# Reading a nanobody's interface with ribosomal protein S16

Our starting design is a 124-residue nanobody set against a patch of helices and loops on a eukaryotic 30S ribosomal protein S16.

The target sequence: MVVRLRLQRFGRKALPFYRIVAANARTPRDGKCLEYLGNYNPVPHKITGEKEVQLNADRIRYWLAVGAQPSDRVAWLLAKAGIMPSRPSMLKTRKPKKEAED

The starting nanobody: EVQLVESGGGLVQPGGSLRLSCAASGRTSGIDRMGWYRQAPGKGRELVAGILTWADVTGYADSVKGRFTISRDNAKNTLYLQMNSLRPEDTAVYYCAFIDLSGLYSGGPAKQYWGQGTLVTVSS

Predicted structure:
């Protein structure tokens, strides 16, 4: 069984809201999950300018320790929140879709 | 590049103990997770215990919780698994794995380094 940490999308077309979940890799993205781990609102708060992020760090670290594989967006979010390391290799490893003559 | 060599396996009586070692050579500074896995004959490979390198958080499979302890010695680049109260169902080839998660940012899989395995047999 491969467990993934991934985002489930909720809300409206223009006002998305995401949950971070632990789920079996064979389960559809929006299907039943093993555990709810937090939420993420990508729309910045009008007053503070901050995006709302609520994460259960202890449960997230547990799933990571037992071999769960985060999606690239979850990994980025966890690194920004200080739950995973923010390493230069994580920032550099995303390949652009540009031509070879860059 | 990381190369891993397991040792410490053997034949032991039920209720006995063994300590497995996983010696790493090469650069380990980019490794995010370290873990022990096992594979019994005719079965799939399963996680036994894991550790996060940045936080020293550990996790265990339910079947070994309270009996096995994962630890590491960064100065020796060595991962350990202390196995106590061994049962016949713990019989398997044990593998260590070091995991670099940085590949996820490029949409690819995590990079995994595996040892060759060490056999543990628990039998009366």
């Amino acid at each position: 069984m491969v467990v993934r940490l991934r985002l489930q999308r909720f809300g409206r077309k223009a006002l998305p809201f995401y949950r971070i979940v632990a789920a079996n890799a064979r389960t559809p993205r929006d299907g039943k999950c093993l555990e709810y781990l937090g939420n993420y609102n990508p729309v910045p708060h009008k007053i503070t300018g901050e995006k709302e992020v609520q994460l259960n760090a202890d449960r997230i670290r547990y799933w990571l320790a037992v071999g769960a594989q985060p999606s690239d967006r979850v990994a980025w979010l966890l690194a920004k929140a200080g739950i995973m390391p923010s390493r230069p290799s994580m920032l550099k490893t995303r390949k652009p879709k540009k031509e070879a003559e860059d | 590049e990381v190369q891993l060599v397991e040792s410490g396996g053997g034949l032991v009586q039920p209720g006995g103990s063994l300590r497995l070692s996983c010696a790493a050579s090469g650069r380990t500074s980019g490794i995010d997770r370290m873990g022990w896995y096992r594979q019994a004959p005719g079965k799939g490979r399963e996680l036994v215990a894991g550790i996060l390198t940045w936080a020293d958080v550990t996790g265990y499979a339910d079947s070994v919780k309270g009996r096995f302890t994962i630890s590491r010695d960064n100065a020796k680049n060595t991962l350990y698994l202390q196995m106590n109260s061994l049962r016949p169902e713990d019989t398997a080839v044990y593998y260590c794995a070091f995991i670099d998660l940085s590949g996820l940012y490029s949409g690819g899989p995590a990079k995994q380094y595996w040892g060759q395995g060490t056999l543990v047999t628990v039998s009366s």

Every structure and outcome here is computed, not measured. Numbering runs sequentially along each chain, without an antibody scheme.

In CDR1, the binder's R33 hydrogen-bonds to the backbone of target L64 and A68, and D32 forms a salt bridge with target R87. CDR2 lays L52 and W54 against target L64, while CDR3 rests L104 on target P70 and Y105 on target A75. Each candidate carries binder substitutions and is compared with the parent, the best design so far.

## 1. Position 50

G50->R: good idea or bad idea? Bad idea; predicted binding drops sharply. The CDR2 glycine only grazes target A65, and with arginine no reliable pose emerges. There is probably no room for a long, charged side chain.

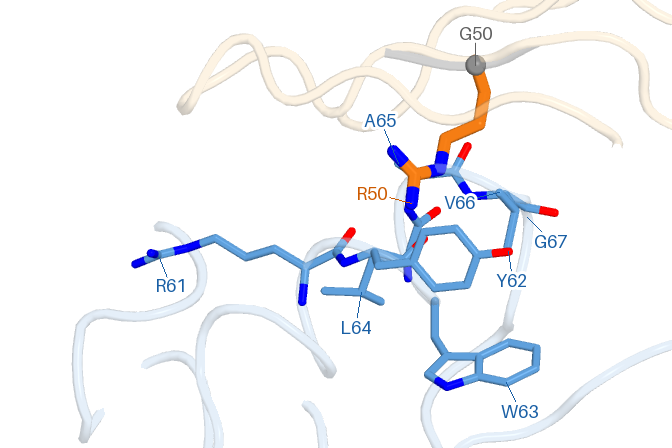
G50->R laid onto the parent's pose near target A65 and V66, with the old side chain gray, the new one orange and target residues blue. Each close-up shows one of several predicted models, with close polar atoms joined by dashes; the text follows the consensus of the predictions, so the two can differ.

## 2. Position 99

Would I99->R change how the nanobody binds? Yes, it is predicted to bind more strongly, and this becomes the parent. The CDR3 isoleucine has no steady contact, whereas arginine hydrogen-bonds to the backbone of target L64, G67 and A68. Its hydrogen-bond donors plausibly suit exposed carbonyls where the helix ends. The pose shifts, the binder's R33 moves its hydrogen bonding to target A65, and D32 loses its salt bridge.

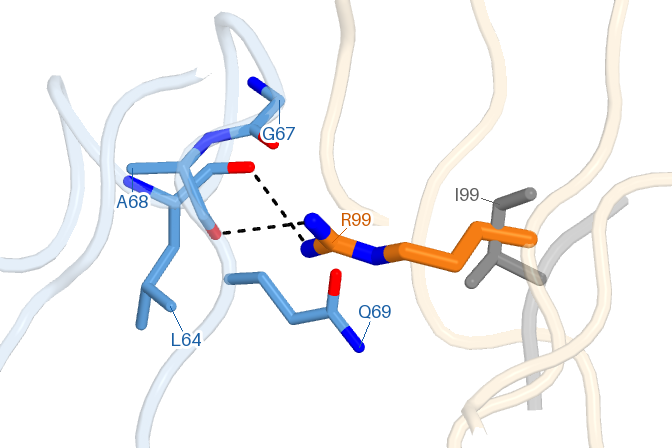
I99->R beside target L64, G67, A68 and Q69.

## 3. Positions 59 and 105

Should G59->L + Y105->W be avoided? Yes, predicted binding falls steeply. In CDR2, leucine presses on target Y62, A65 and V66, which glycine only brushed. In CDR3, tryptophan settles against target A75, W76 and R87. The pose shifts, so the added bulk may disturb the fit, though we cannot say which substitution is responsible.

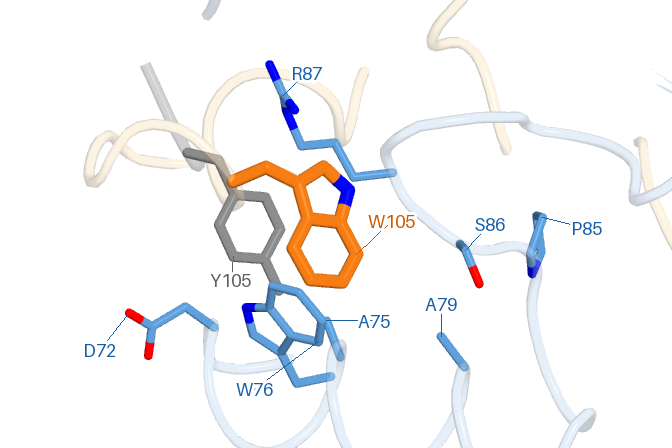
Y105->W among target A75, W76 and R87.

## 4. Positions 33 and 101

Is R33->F + L101->Y a good idea? It is: predicted affinity rises, and we have a new parent. Phenylalanine gives up arginine's hydrogen bond but still covers target A65 and G67, small residues that may welcome a flat ring. In CDR3, tyrosine keeps leucine's contact with target P70 and adds target M84. As the pose shifts, the binder's R99 retains only its hydrogen bond to target G67, and D32 regains its salt bridge. The credit belongs to the pair.

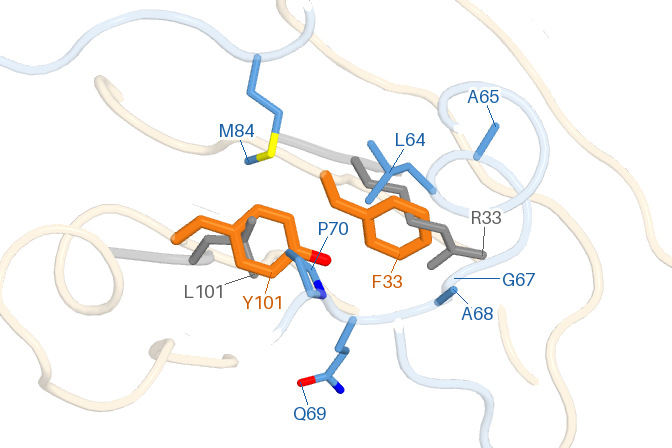
R33->F + L101->Y near target A65, G67, P70 and M84.

## 5. Positions 31 and 55

Would I31->T + A55->N make any difference? Yes, modelled binding strengthens, and both are carried forward. Neither old residue has a steady contact. Now threonine in CDR1 nestles against target P85 and P88, while asparagine in CDR2 skims target R61 and I83. The binder's Y101 gains a hydrogen bond to the backbone of target A68, and D32's salt bridge goes. A closer fit to the prolines may help, but neither substitution is tested alone.

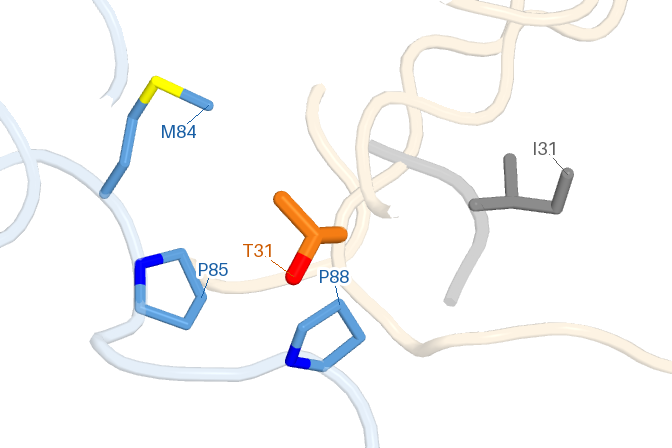
I31->T by target M84, P85 and P88, with the old binder laid onto the new pose.

## 6. Positions 28 and 109

Should we steer clear of T28->Y + P109->D? Not necessarily; the prediction is neutral, and the parent stays. These CDR1 and CDR3 positions make no lasting target contact before or after, so the ring and the charge apparently find no partner.

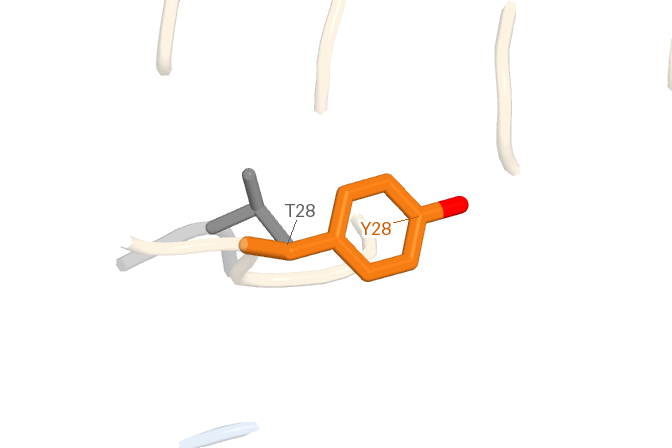
T28->Y, with no target residue near enough to draw.

## 7. Position 56

What about D56->G, good or bad? Neither, really. Predicted binding holds steady, and we keep the parent. Neither residue engages the target from this CDR2 position. The binder's Y105 picks up a backbone hydrogen bond to target R87, without evident benefit.

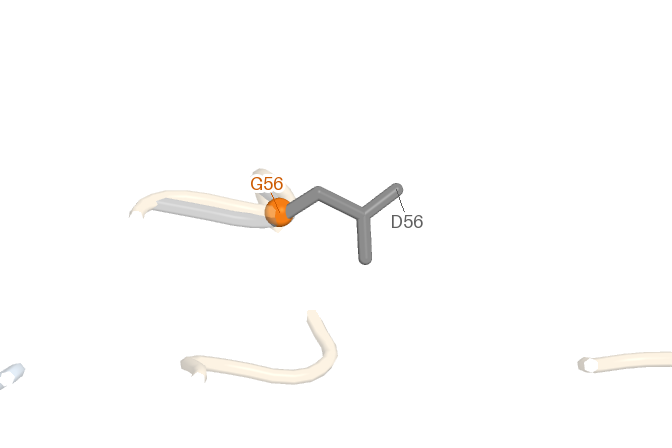
D56->G, with no target residue close enough to show.

## 8. Position 50

Would G50->L bind any differently from the parent? Yes, far more weakly, by prediction. Like arginine, leucine leaves no trustworthy pose where glycine lightly met target A65. Since charged and nonpolar side chains both fail, size is the likelier problem.

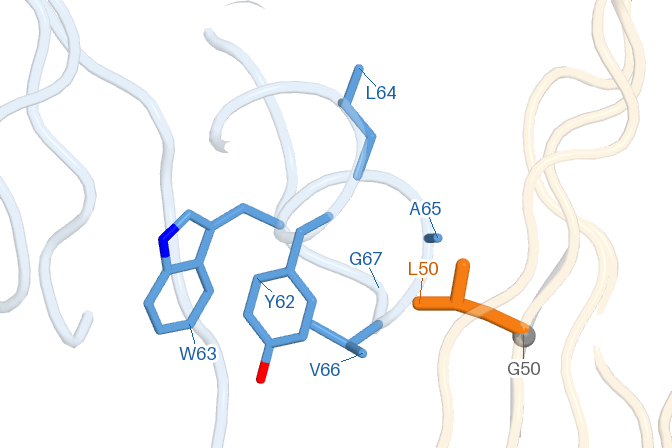
G50->L laid onto the parent's pose near target L64, A65 and V66.

## 9. Positions 30 and 109

Is G30->S + P109->D one to avoid? Not especially; computed binding is about level, so the parent stands. In CDR1, a glancing contact with target P85 becomes one with target R87, and D109 stays unengaged. The binder's D32 recovers its salt bridge while T31 leaves target P85, changes that may cancel.

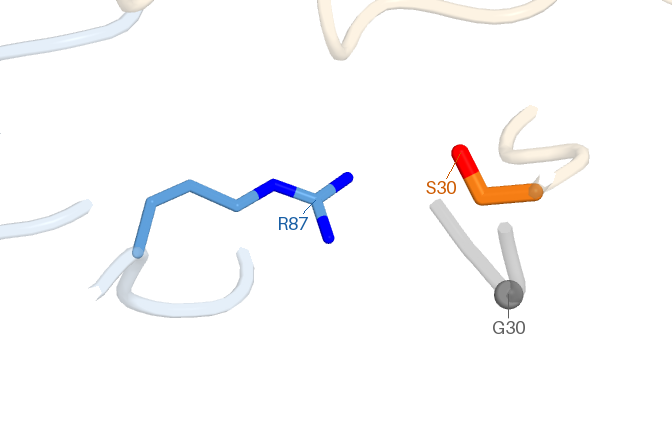
G30->S near target R87, with the old binder laid onto the new pose.

## 10. Positions 59 and 104

G59->I + L104->M: a good move or a bad one? Bad; predicted affinity drops a long way. Isoleucine meets target R61, where glycine skimmed target A65 and V66. In CDR3, methionine keeps target P70 but trades target D72 and A75 for M84. The pose shifts, pulling the binder's F33 off target G67 and L52 off target L64. Both candidates that enlarge position 59 fare badly, suggesting crowding, though each carries a second substitution.

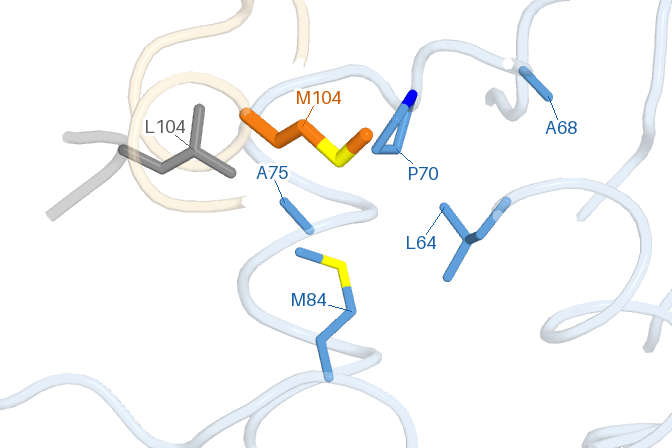
L104->M near target P70, A75 and M84, with the old binder laid onto the new pose.

## 11. Positions 31 and 99

Does T31->V + R99->Y alter binding? Yes, it is expected to weaken. Valine, threonine's nonpolar look-alike, loses target P85 and P88. Tyrosine still lies against target Q69 but lacks arginine's hydrogen bond to target G67. Either loss could matter, and the return of the binder's D32 salt bridge does not compensate.

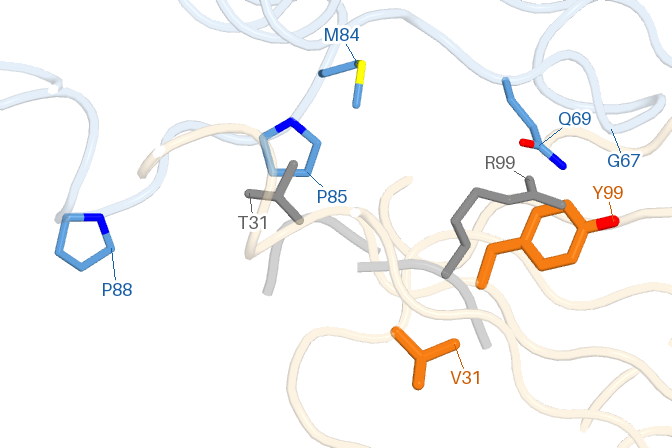
T31->V + R99->Y near target G67, Q69, P85 and P88.

## 12. Position 28

Should T28->Y on its own be avoided? Not necessarily; predicted binding hardly moves, and the parent remains. Tyrosine, like threonine, finds no steady partner. The binder's Y105 slips off target A75 at no apparent cost.

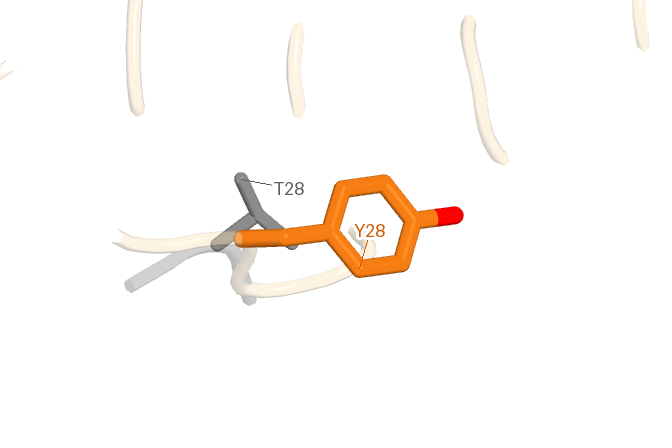
T28->Y, with no target residue within drawing range.

## 13. Positions 57 and 101

Is V57->I + Y101->D a good idea? No, modelled binding declines. In CDR2, isoleucine rests on target R61 just as valine does. Aspartate, however, loses tyrosine's hydrogen bond to target A68 and only brushes target P70 and M84. A short, charged group on that nonpolar surface is the likelier cause, although it is not isolated.

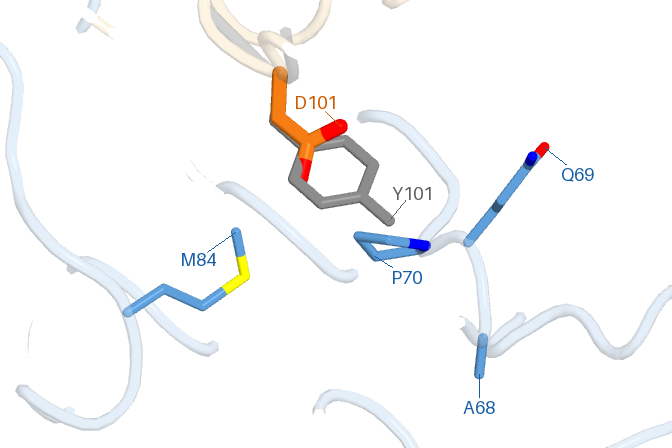
Y101->D beside target A68, P70 and M84.

## 14. Positions 33 and 58

Would F33->Y + T58->R shift the binding? No, the prediction is essentially unchanged, and we retain the parent. Tyrosine keeps target G67 but lets go of target A65 and V66. In CDR2, arginine grazes target A65 as threonine does. Either ring seems acceptable at position 33.

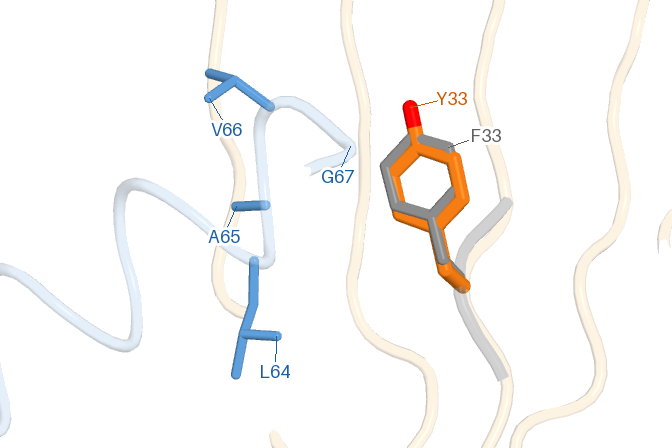
F33->Y next to target A65, V66 and G67.

## 15. Positions 51 and 52

Should I51->D + L52->F be avoided? Yes, predicted binding drops heavily. In CDR2, aspartate loses isoleucine's faint contact with target A65, and phenylalanine keeps target L64 but exchanges target A65 for R61. The pose shifts, and the binder's F33 and R99 both lose their hold on target G67. The ring may be too bulky, or the charge may unsettle the loop.

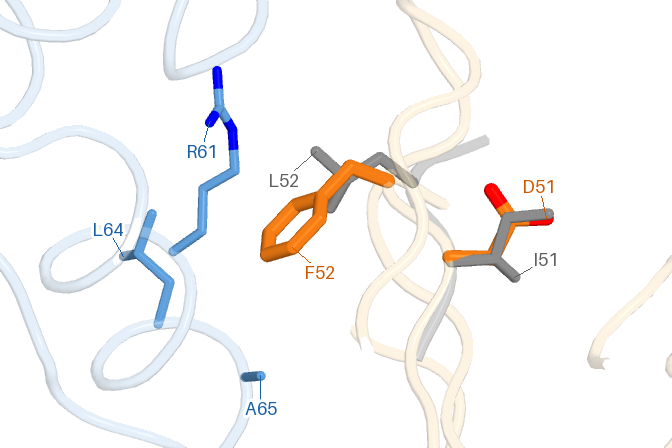
I51->D + L52->F near target R61, L64 and A65, with the old binder laid onto the new pose.

## 16. Positions 51 and 52

And I51->F + L52->F, good idea or bad? Bad; computed binding is again much weaker. F51 makes no steady contact, F52 again meets target R61 and L64, and the shifted pose loses the same contacts with target G67. The shared L52->F is the natural suspect, though both candidates also remove I51.

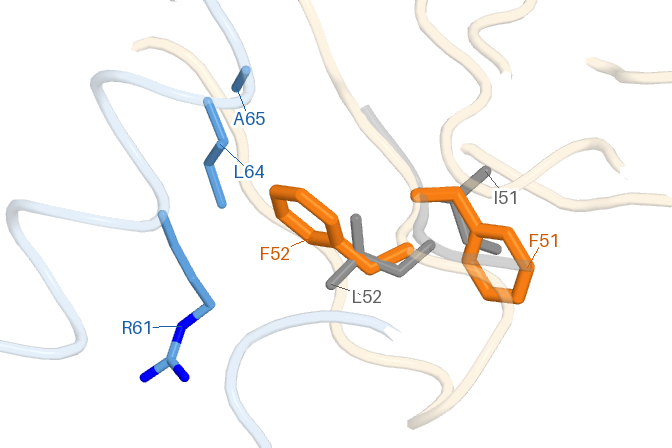
I51->F + L52->F by target R61, L64 and A65, with the old binder laid onto the new pose.

## What does this target want?

The best design is candidate 5, carrying I31->T + R33->F + A55->N + I99->R + L101->Y. It is predicted to bind far better than the start, with a confidently modelled interface.

Its sequence: EVQLVESGGGLVQPGGSLRLSCAASGRTSGTDFMGWYRQAPGKGRELVAGILTWNDVTGYADSVKGRFTISRDNAKNTLYLQMNSLRPEDTAVYYCAFRDYSGLYSGGPAKQYWGQGTLVTVSS

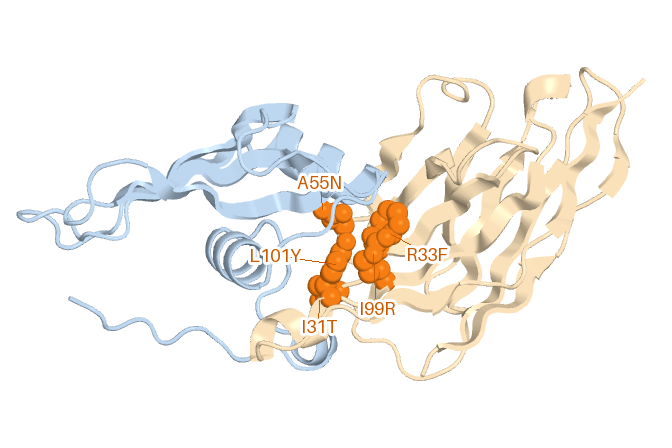
The final complex, with the target pale blue, the binder pale orange and side chains that differ from the start as orange spheres.

The predictions favor a binder that combines snug nonpolar contact with hydrogen bonds to the target's backbone. Around the end of the target's helix, that means an aromatic ring at binder position 33 over target G67, arginine at 99 bonding to that same glycine, and tyrosine at 101 bonding to target A68 while covering target P70 and M84. Threonine at 31 appears to suit target P85 and P88.

The favored design also keeps its original supports: L47 on target V66, L52 on target L64 and A65, W54 on target L64 and I83 through P85, V57 on target R61, and L104 and Y105 around target A75.

The predictions argue against enlarging the binder's G50 and, less directly because the substitutions come in pairs, against bulk at 59, phenylalanine at 52 and aspartate at 101. Substitutions tried at binder positions 28, 56 and 109 offer little, and the salt bridge to target R87 appears dispensable.